Biochemist: The target is a deazaflavin-dependent nitroreductase from Mycobacteriaceae, possibly just one domain of it, and the binder is a 69-residue minibinder.

Target sequence: MTEGVTSDTYRELSESGVQKHNNRMIRLLRENGGKLPGVPDDEMPVLIVTITGAKSGIQRLTPLGYFEHRGRRFVVGSNGGQERPPSWIFNVRANPEVTVEVVPNVYAAVARELNSEERHRMFQALAAKYAFFGDYQSRITRVIPMFELVPC

Starting binder: SDDDDDDFIFNNPWLSRYYYDIENSPPNKEEREKLVKKIVKKLKKMGFPEEFIEEVKKKLEELVKKLSQ

The predicted pose of the binder on its target:
Amino acid sequence: MTEGVTSDTYRELSESGVQKHNNRMIRLLRENGGKLPGVPDDEMPVLIVTITGAKSGIQRLTPLGYFEHRGRRFVVGSNGGQERPPSWIFNVRANPEVTVEVVPNVYAAVARELNSEERHRMFQALAAKYAFFGDYQSRITRVIPMFELVPC
Amino acid sequence: SDDDDDDFIFNNPWLSRYYYDIENSPPNKEEREKLVKKIVKKLKKMGFPEEFIEEVKKKLEELVKKLSQ
Repeated sequence: MTEGVTSDTYRELSESGVQKHNNRMIRLLRENGGKLPGVPDDEMPVLIVTITGAKSGIQRLTPLGYFEHRGRRFVVGSNGGQERPPSWIFNVRANPEVTVEVVPNVYAAVARELNSEERHRMFQALAAKYAFFGDYQSRITRVIPMFELVPC
Repeated sequence: SDDDDDDFIFNNPWLSRYYYDIENSPPNKEEREKLVKKIVKKLKKMGFPEEFIEEVKKKLEELVKKLSQ
């Protein structure tokens, strides 16, 4: 589709494409009470985070899978087990104040990056529930970060 | 850059899960192709546009080809 337009290097098309898919998912979540139609209930649930771009300063809505553990919510920078981290982790590191929507409830939060010890324990809990996260970590050299979404 | 290098297939847990399922399918190419067809049918039932479904299908077919060398 975009090889002739250098799709991998043309920022405007790349940002439009990812944002197009994100907006579709957000619409489906909002229309279906926070669930995606046809996705089993045992799949990782999805929330929506408003994240300010580190370079642009533009706020964008980003759907993220989340792990709930003892009443606390965590998002995981696994990027599907790819070595390249997802862009959102750089953005929340630069701009940790976020808005979280667990459809239909919206609240202000801080994306707090877990330290090494906390991350180890929480990642073990995550992988115990969703084994594929353990596989992701075993295949890559970077440490997959976790962030708690701390209500404020 | 803010999100210009992200790949949509890894952008969310259920799409990346489909990719993972194919990677961890030990069967031959034929079984992996069947899995892609099942995923495409599921996306159609979920109501995604055909254009999006074709993008996902293409990514998964490329993976099957890579795994089947």

What does the site look like?

Structural biologist: The target offers a nonpolar patch around M25, L36 and V46, an aromatic one at F132 and Y136, and a polar stretch around S56, R60 and S87. The binder meets these with an acidic N-terminal loop and three helices. Every structure and binding effect I describe is computed, not measured.

Biochemist: Take the starting binder as the working design. Do the mutations F8Q and K42G damage binding?

Structural biologist: They do; predicted binding suffers. Binder F8 lies against target H21, while K42 has no steady partner. The variant cannot be placed reliably. Losing an aromatic contact could matter, as could putting flexible glycine in the second helix.

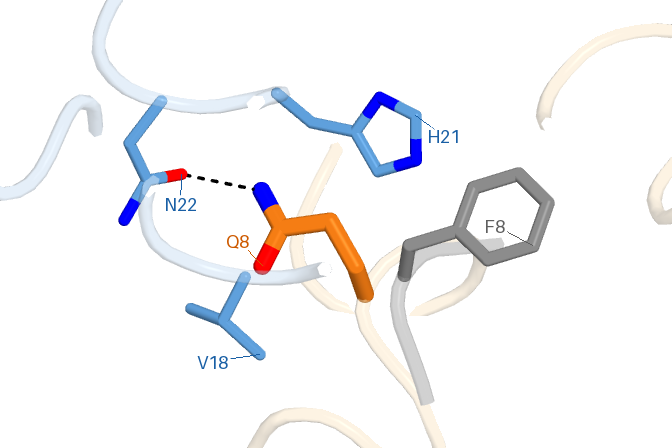
F8Q near target V18, H21 and N22, with the old side chain gray, the new one orange and target residues blue. The close-ups each come from a single predicted structure, whose polar contacts are dashed; the description keeps to bonds found in a majority of the models.

Biochemist: Is binding lower or higher after N12M and R17N?

Structural biologist: Lower, in the prediction. Methionine keeps the contact with target M25 and adds P63. Asparagine still touches target F132 but, being short and neutral, loses arginine's salt bridge to E43. Binder D2 also loses its bridge to target R60, so the polar losses may outweigh the gains.

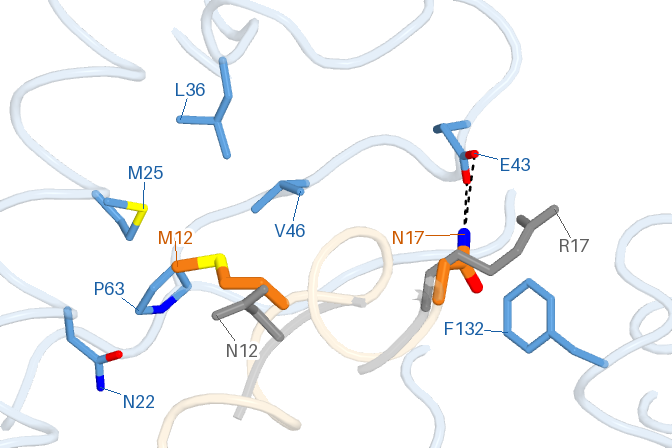
N12M and R17N with target M25, E43, P63 and F132.

Biochemist: What is your verdict on D6H with E23Y: help, hindrance or neither?

Structural biologist: A major predicted hindrance. Binder D6 hydrogen-bonds to the side chain and backbone of target S87, and E23 pairs with target R139. No dependable pose emerges for the variant, plausibly because both carboxylates give way to bulky rings.

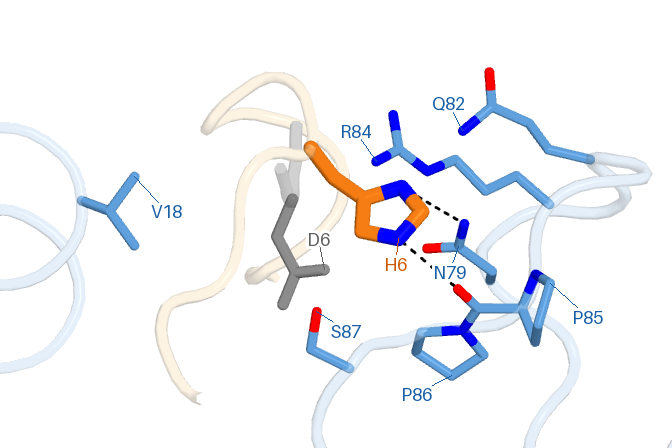
D6H near target V18, R84 and S87.

Biochemist: Are F10E and Y20F harmful or helpful to the complex?

Structural biologist: Very harmful, as modelled. Binder F10 rests on target N79, G80 and Q82; Y20 rests on target F132, D135 and Y136 and hydrogen-bonds to D135. The new pose is uncertain, but one mutation swaps a ring for a charge and the other removes a hydroxyl. Either could be responsible.

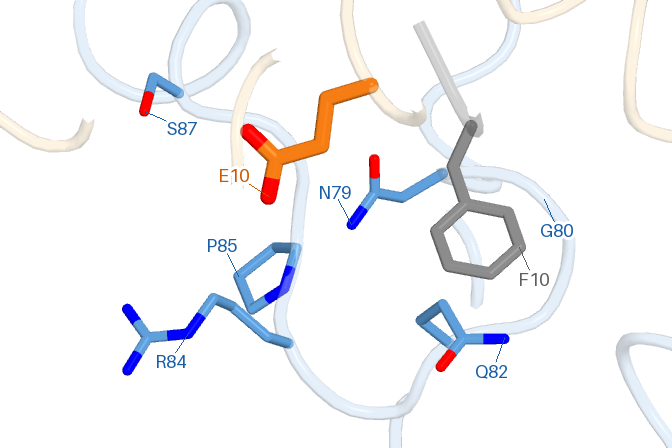
F10E laid onto the earlier design's pose, near target N79, G80 and Q82.

Biochemist: Assess whether D2N and F8R damage binding.

Structural biologist: They do; computed binding falls. Binder D2 accepts hydrogen bonds from the backbone of target A54, K55 and S56 and forms a salt bridge with R60. Asparagine lacks the charge that suits such a pocket, and arginine replaces the ring against target H21. With no trustworthy pose, that explanation is tentative.

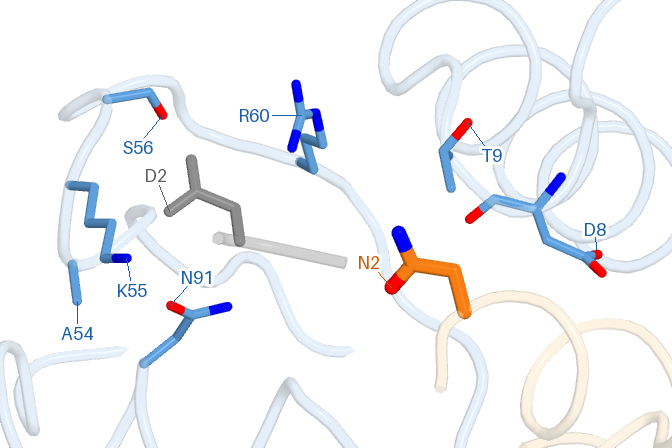
D2N laid onto the earlier design's pose, near target A54, K55, S56 and R60.

Biochemist: Do P13A and N24R leave binding lower or higher?

Structural biologist: Predicted binding is lower. Binder P13 nestles against target M44, V46 and G65, whereas alanine only grazes that area. N24's hydrogen bond to target R139 disappears, and the incoming arginine may be repelled there. The binder shifts, loosening D2's hold on the target backbone.

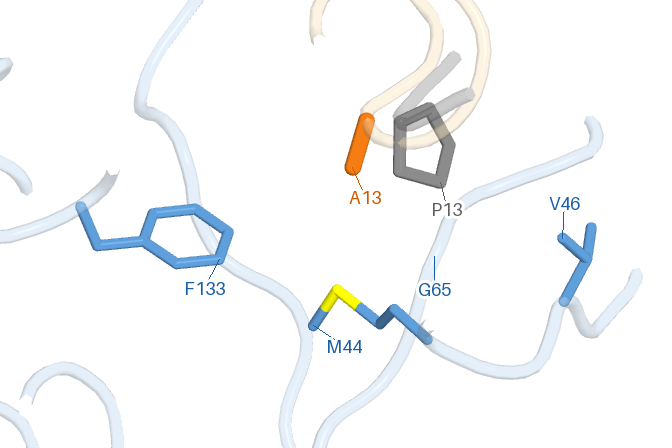
P13A near target M44, V46, G65 and F133.

Biochemist: And your verdict on P13L with Y20T?

Structural biologist: A hindrance, by prediction, with no reliable placement. Leucine is larger than proline but gives up its backbone restraint, and threonine is probably too short to replace tyrosine against target F132 and Y136. We still keep the starting binder.

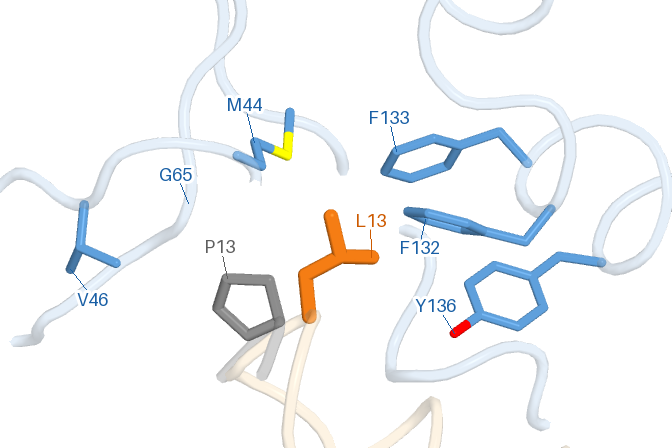
P13L near target M44, V46 and G65.

Biochemist: Is K38E with K42L harmful or helpful?

Structural biologist: Helpful, in the model, so this becomes the working design. Neither lysine has a steady target contact, nor does the new glutamate, but leucine settles against target G38 and V39. The pose shifts, bringing binder W14 to target V39 and K45 to target G38, though E55 loses its hydrogen bond to target H21. Added nonpolar contact is a plausible cause, but the mutations come together.

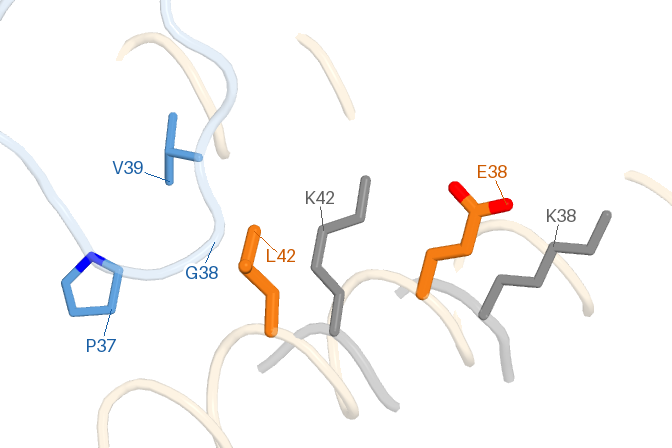
K42L and K38E with target P37, G38 and V39.

Biochemist: Do D3H and D5S damage binding?

Structural biologist: They don't; predicted binding is stable. Binder D3 gives up a hydrogen bond to target S56 and D5 its salt bridge to R84, and their replacements just brush the surface. These aspartates look dispensable, but without a gain the working design stays.

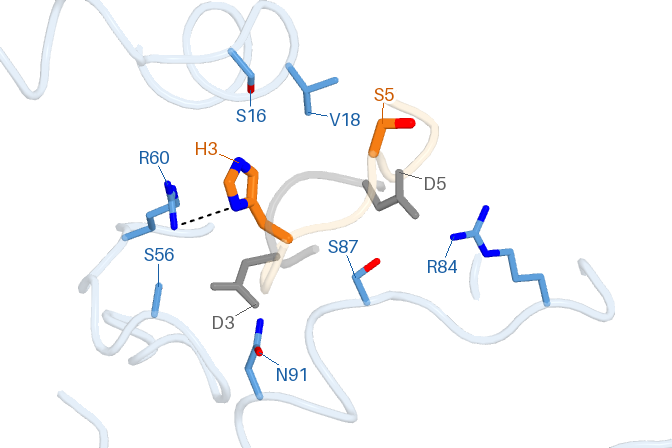
D3H and D5S near target S56, R84 and S87.

Biochemist: Is binding lower or higher with E23D and K45I?

Structural biologist: Lower, as computed. The shorter aspartate keeps the salt bridge to target R139, and isoleucine touches target P37 where lysine touches G38. These contacts do not explain the drop.

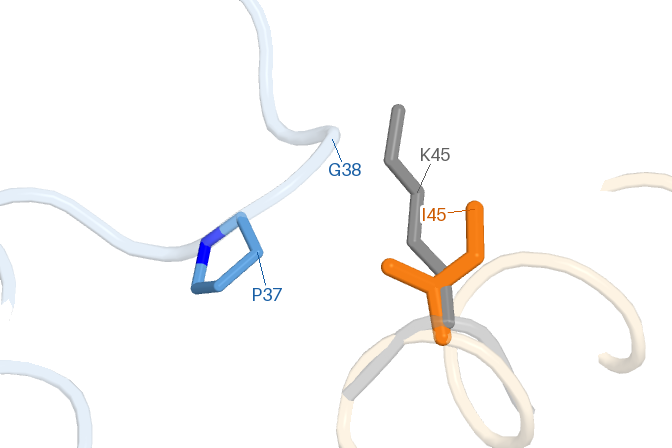
K45I beside target P37 and G38.

Biochemist: Would you call W14F with K45Y a help, a hindrance or neither?

Structural biologist: A predicted help, and both are carried forward. Tryptophan contacts target M25, L36 and V39, while the smaller phenylalanine keeps only V39. Tyrosine moves position 45 from target G38 to P37, and binder N11 gains contact with target V18. Aromatic rings often sit well against proline, but neither mutation can take sole credit.

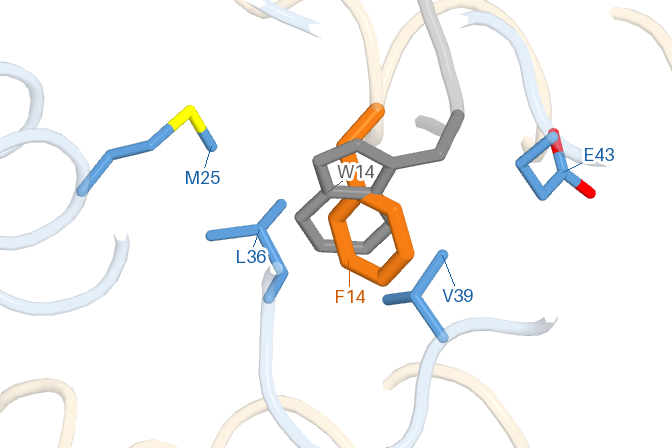
W14F near target M25, L36 and V39.

Biochemist: Are F10L and F48W harmful or helpful?

Structural biologist: Neither; the prediction is roughly neutral, and we leave them out. Leucine retains target G80 and Q82 but loses N79. Tryptophan keeps target R24 and L28, trading H21 for M25. Both positions seem to tolerate another sizeable hydrophobic residue, unless the effects cancel.

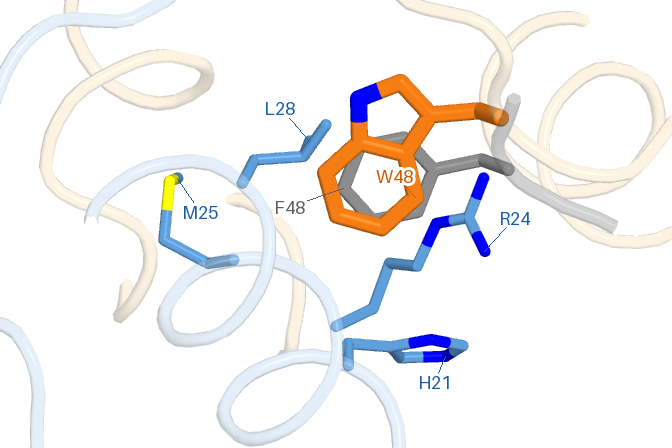
F48W among target H21, R24, M25 and L28.

Biochemist: Assess whether D2S and Y20M damage binding.

Structural biologist: They do; modelled binding suffers badly. Serine loses aspartate's hydrogen-bond network and its bridge to target R60, although binder D3 takes over some backbone bonds. Methionine keeps only target Y136, losing F132 and the hydrogen bond to D135. Both anchors appear weakened at once.

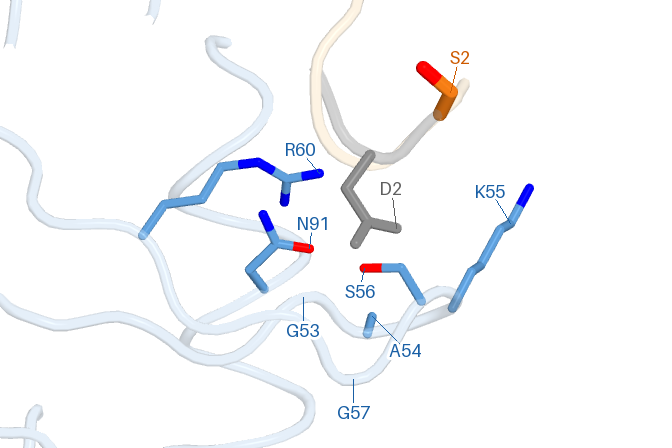
D2S near target K55, S56, R60 and N91.

Biochemist: Lower or higher after Y20K and Y45D?

Structural biologist: Much lower, by prediction, and no convincing pose is found. Charges replace the rings that lie against target F132 and Y136 and against P37. Lysine might in principle pair with target D135, but nothing suggests that this compensates.

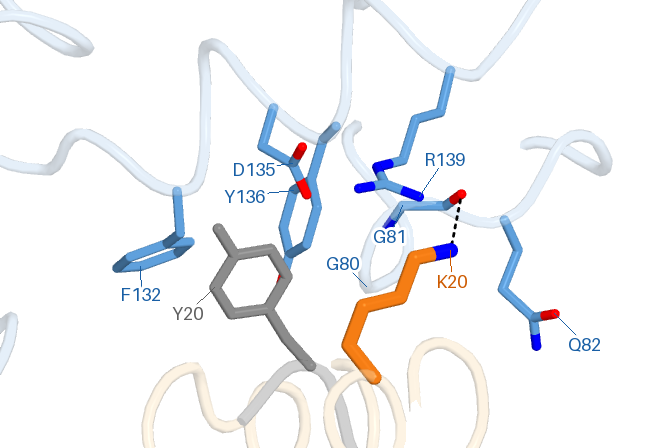
Y20K near target F132, D135 and Y136.

Biochemist: Your verdict on F48L with F52Y?

Structural biologist: A help, as modelled, giving a new working design. Leucine keeps target L28 while releasing H21 and R24. Tyrosine preserves phenylalanine's contact with target H21, adds a hydrogen bond to it and reaches R24. Binder F8 and F14 also regain target H21 and M25, respectively. The smaller residue may make room for the tyrosine.

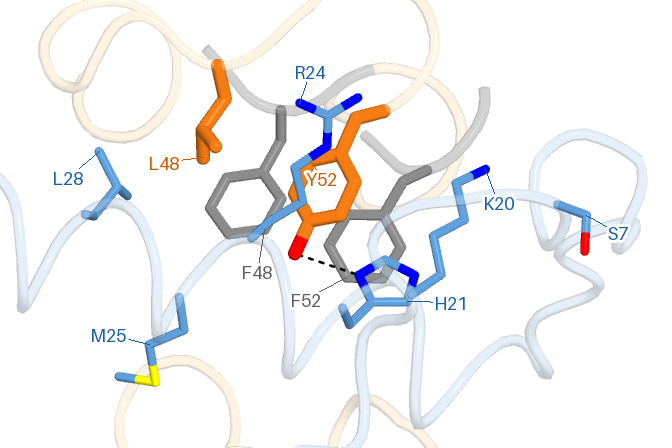
F48L and F52Y near target H21, R24 and L28.

Biochemist: Is R17Q with E55F harmful or helpful?

Structural biologist: Strongly harmful, in the prediction. Binder R17 pairs with target E43 and leans on F132, while E55 pairs with target K20. Neither replacement can form a salt bridge, which may be why the binder has no well-defined position.

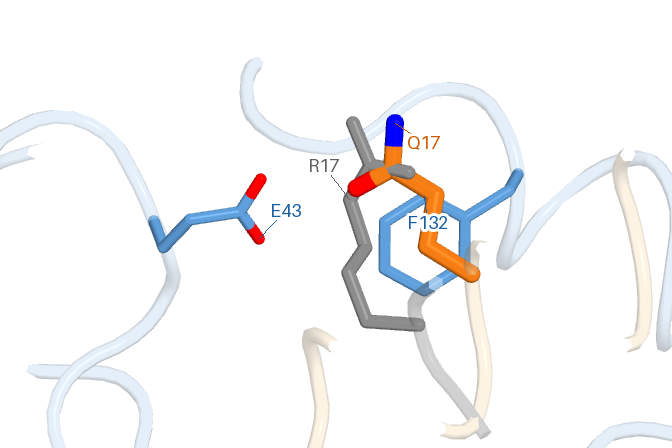
R17Q near target E43 and F132.

Biochemist: Do I22V and L35A damage binding?

Structural biologist: They don't; predicted binding improves, and both join the working design. Neither position touches the target steadily, before or after, and binder F14 loses target V39. The contacts offer no explanation; the smaller side chains might alter how the helices fit together.

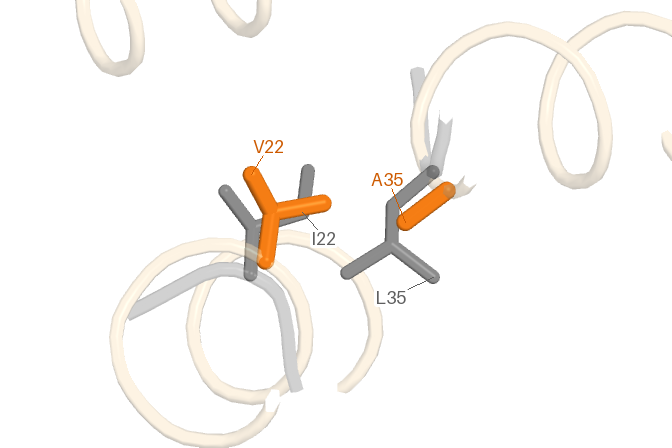
I22V and L35A, with no target residue close enough to draw.

Biochemist: Is binding lower or higher after Y45F and P49V?

Structural biologist: Lower, as computed. Phenylalanine keeps tyrosine's contacts with target P37 and G38. Valine, however, scarcely reaches target R24, where proline rests, and binder Y52 loses its hydrogen bond to the backbone of target H21. I suspect the proline shapes that loop, though its effect is not isolated.

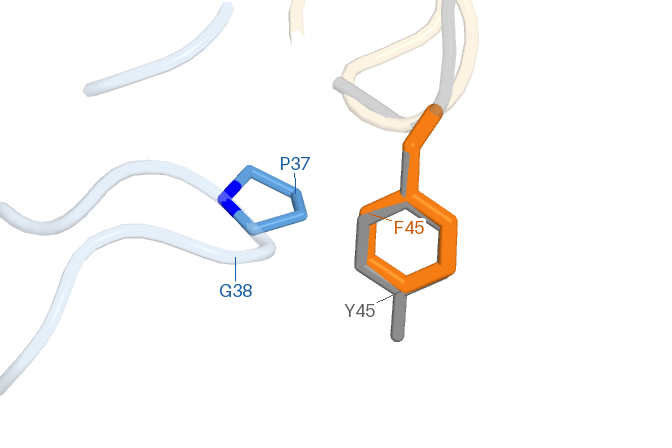
Y45F beside target P37 and G38.

Biochemist: What about D4L with Y45L: help, hindrance or neither?

Structural biologist: Neither, really, in the prediction, so the working design stands. Position 4 has no steady partner either way. Leucine at 45 keeps target P37 but loses G38, while binder F14 regains target V39. A ring therefore seems optional at 45.

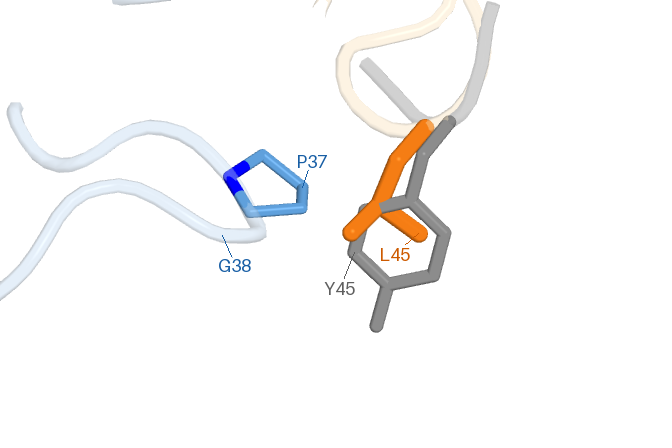
Y45L beside target P37 and G38.

Biochemist: Which design is best overall?

Structural biologist: The one carrying W14F, I22V, L35A, K38E, K42L, K45Y, F48L and F52Y. It is predicted to bind far better than the start, with a confidently modelled interface.

Final binder: SDDDDDDFIFNNPFLSRYYYDVENSPPNKEEREKAVKEIVKLLKYMGLPEEYIEEVKKKLEELVKKLSQ

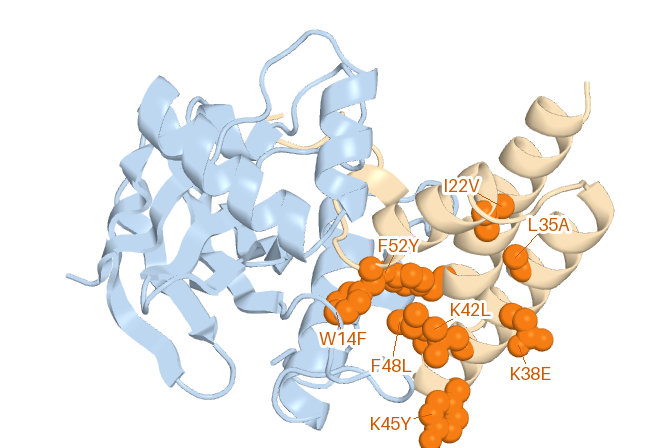
The final complex, with the target pale blue, the binder pale orange and side chains that differ from the start as orange spheres.

Biochemist: So what does this target want from a binder?

Structural biologist: The predictions favor keeping polar anchors around a hydrophobic center. The anchors are binder D2 at target K55, S56 and R60, D6 at target S87, and E23 and N24 at target R139. Binder Y20 supplies both a ring for target F132 and Y136 and a hydroxyl for D135, with R17 alongside.

In the center, they favor binder F8 against target V18 and H21, a sizeable hydrophobic residue at 10 by target Q82, P13 against target V46, and F14 against target M25 and L36. Further along, they favor leucine at 42 and tyrosine or leucine at 45 for the target's P37 and G38 loop, then L48, P49 and Y52 for target L28, R24 and H21.

They disfavor stripping charge from D2, D6 or R17, replacing Y20 or the prolines at 13 and 49, and putting charges in place of the contacting rings. Positions 3 to 5 look more forgiving. Because every mutation comes paired with another, each single-position preference remains an inference.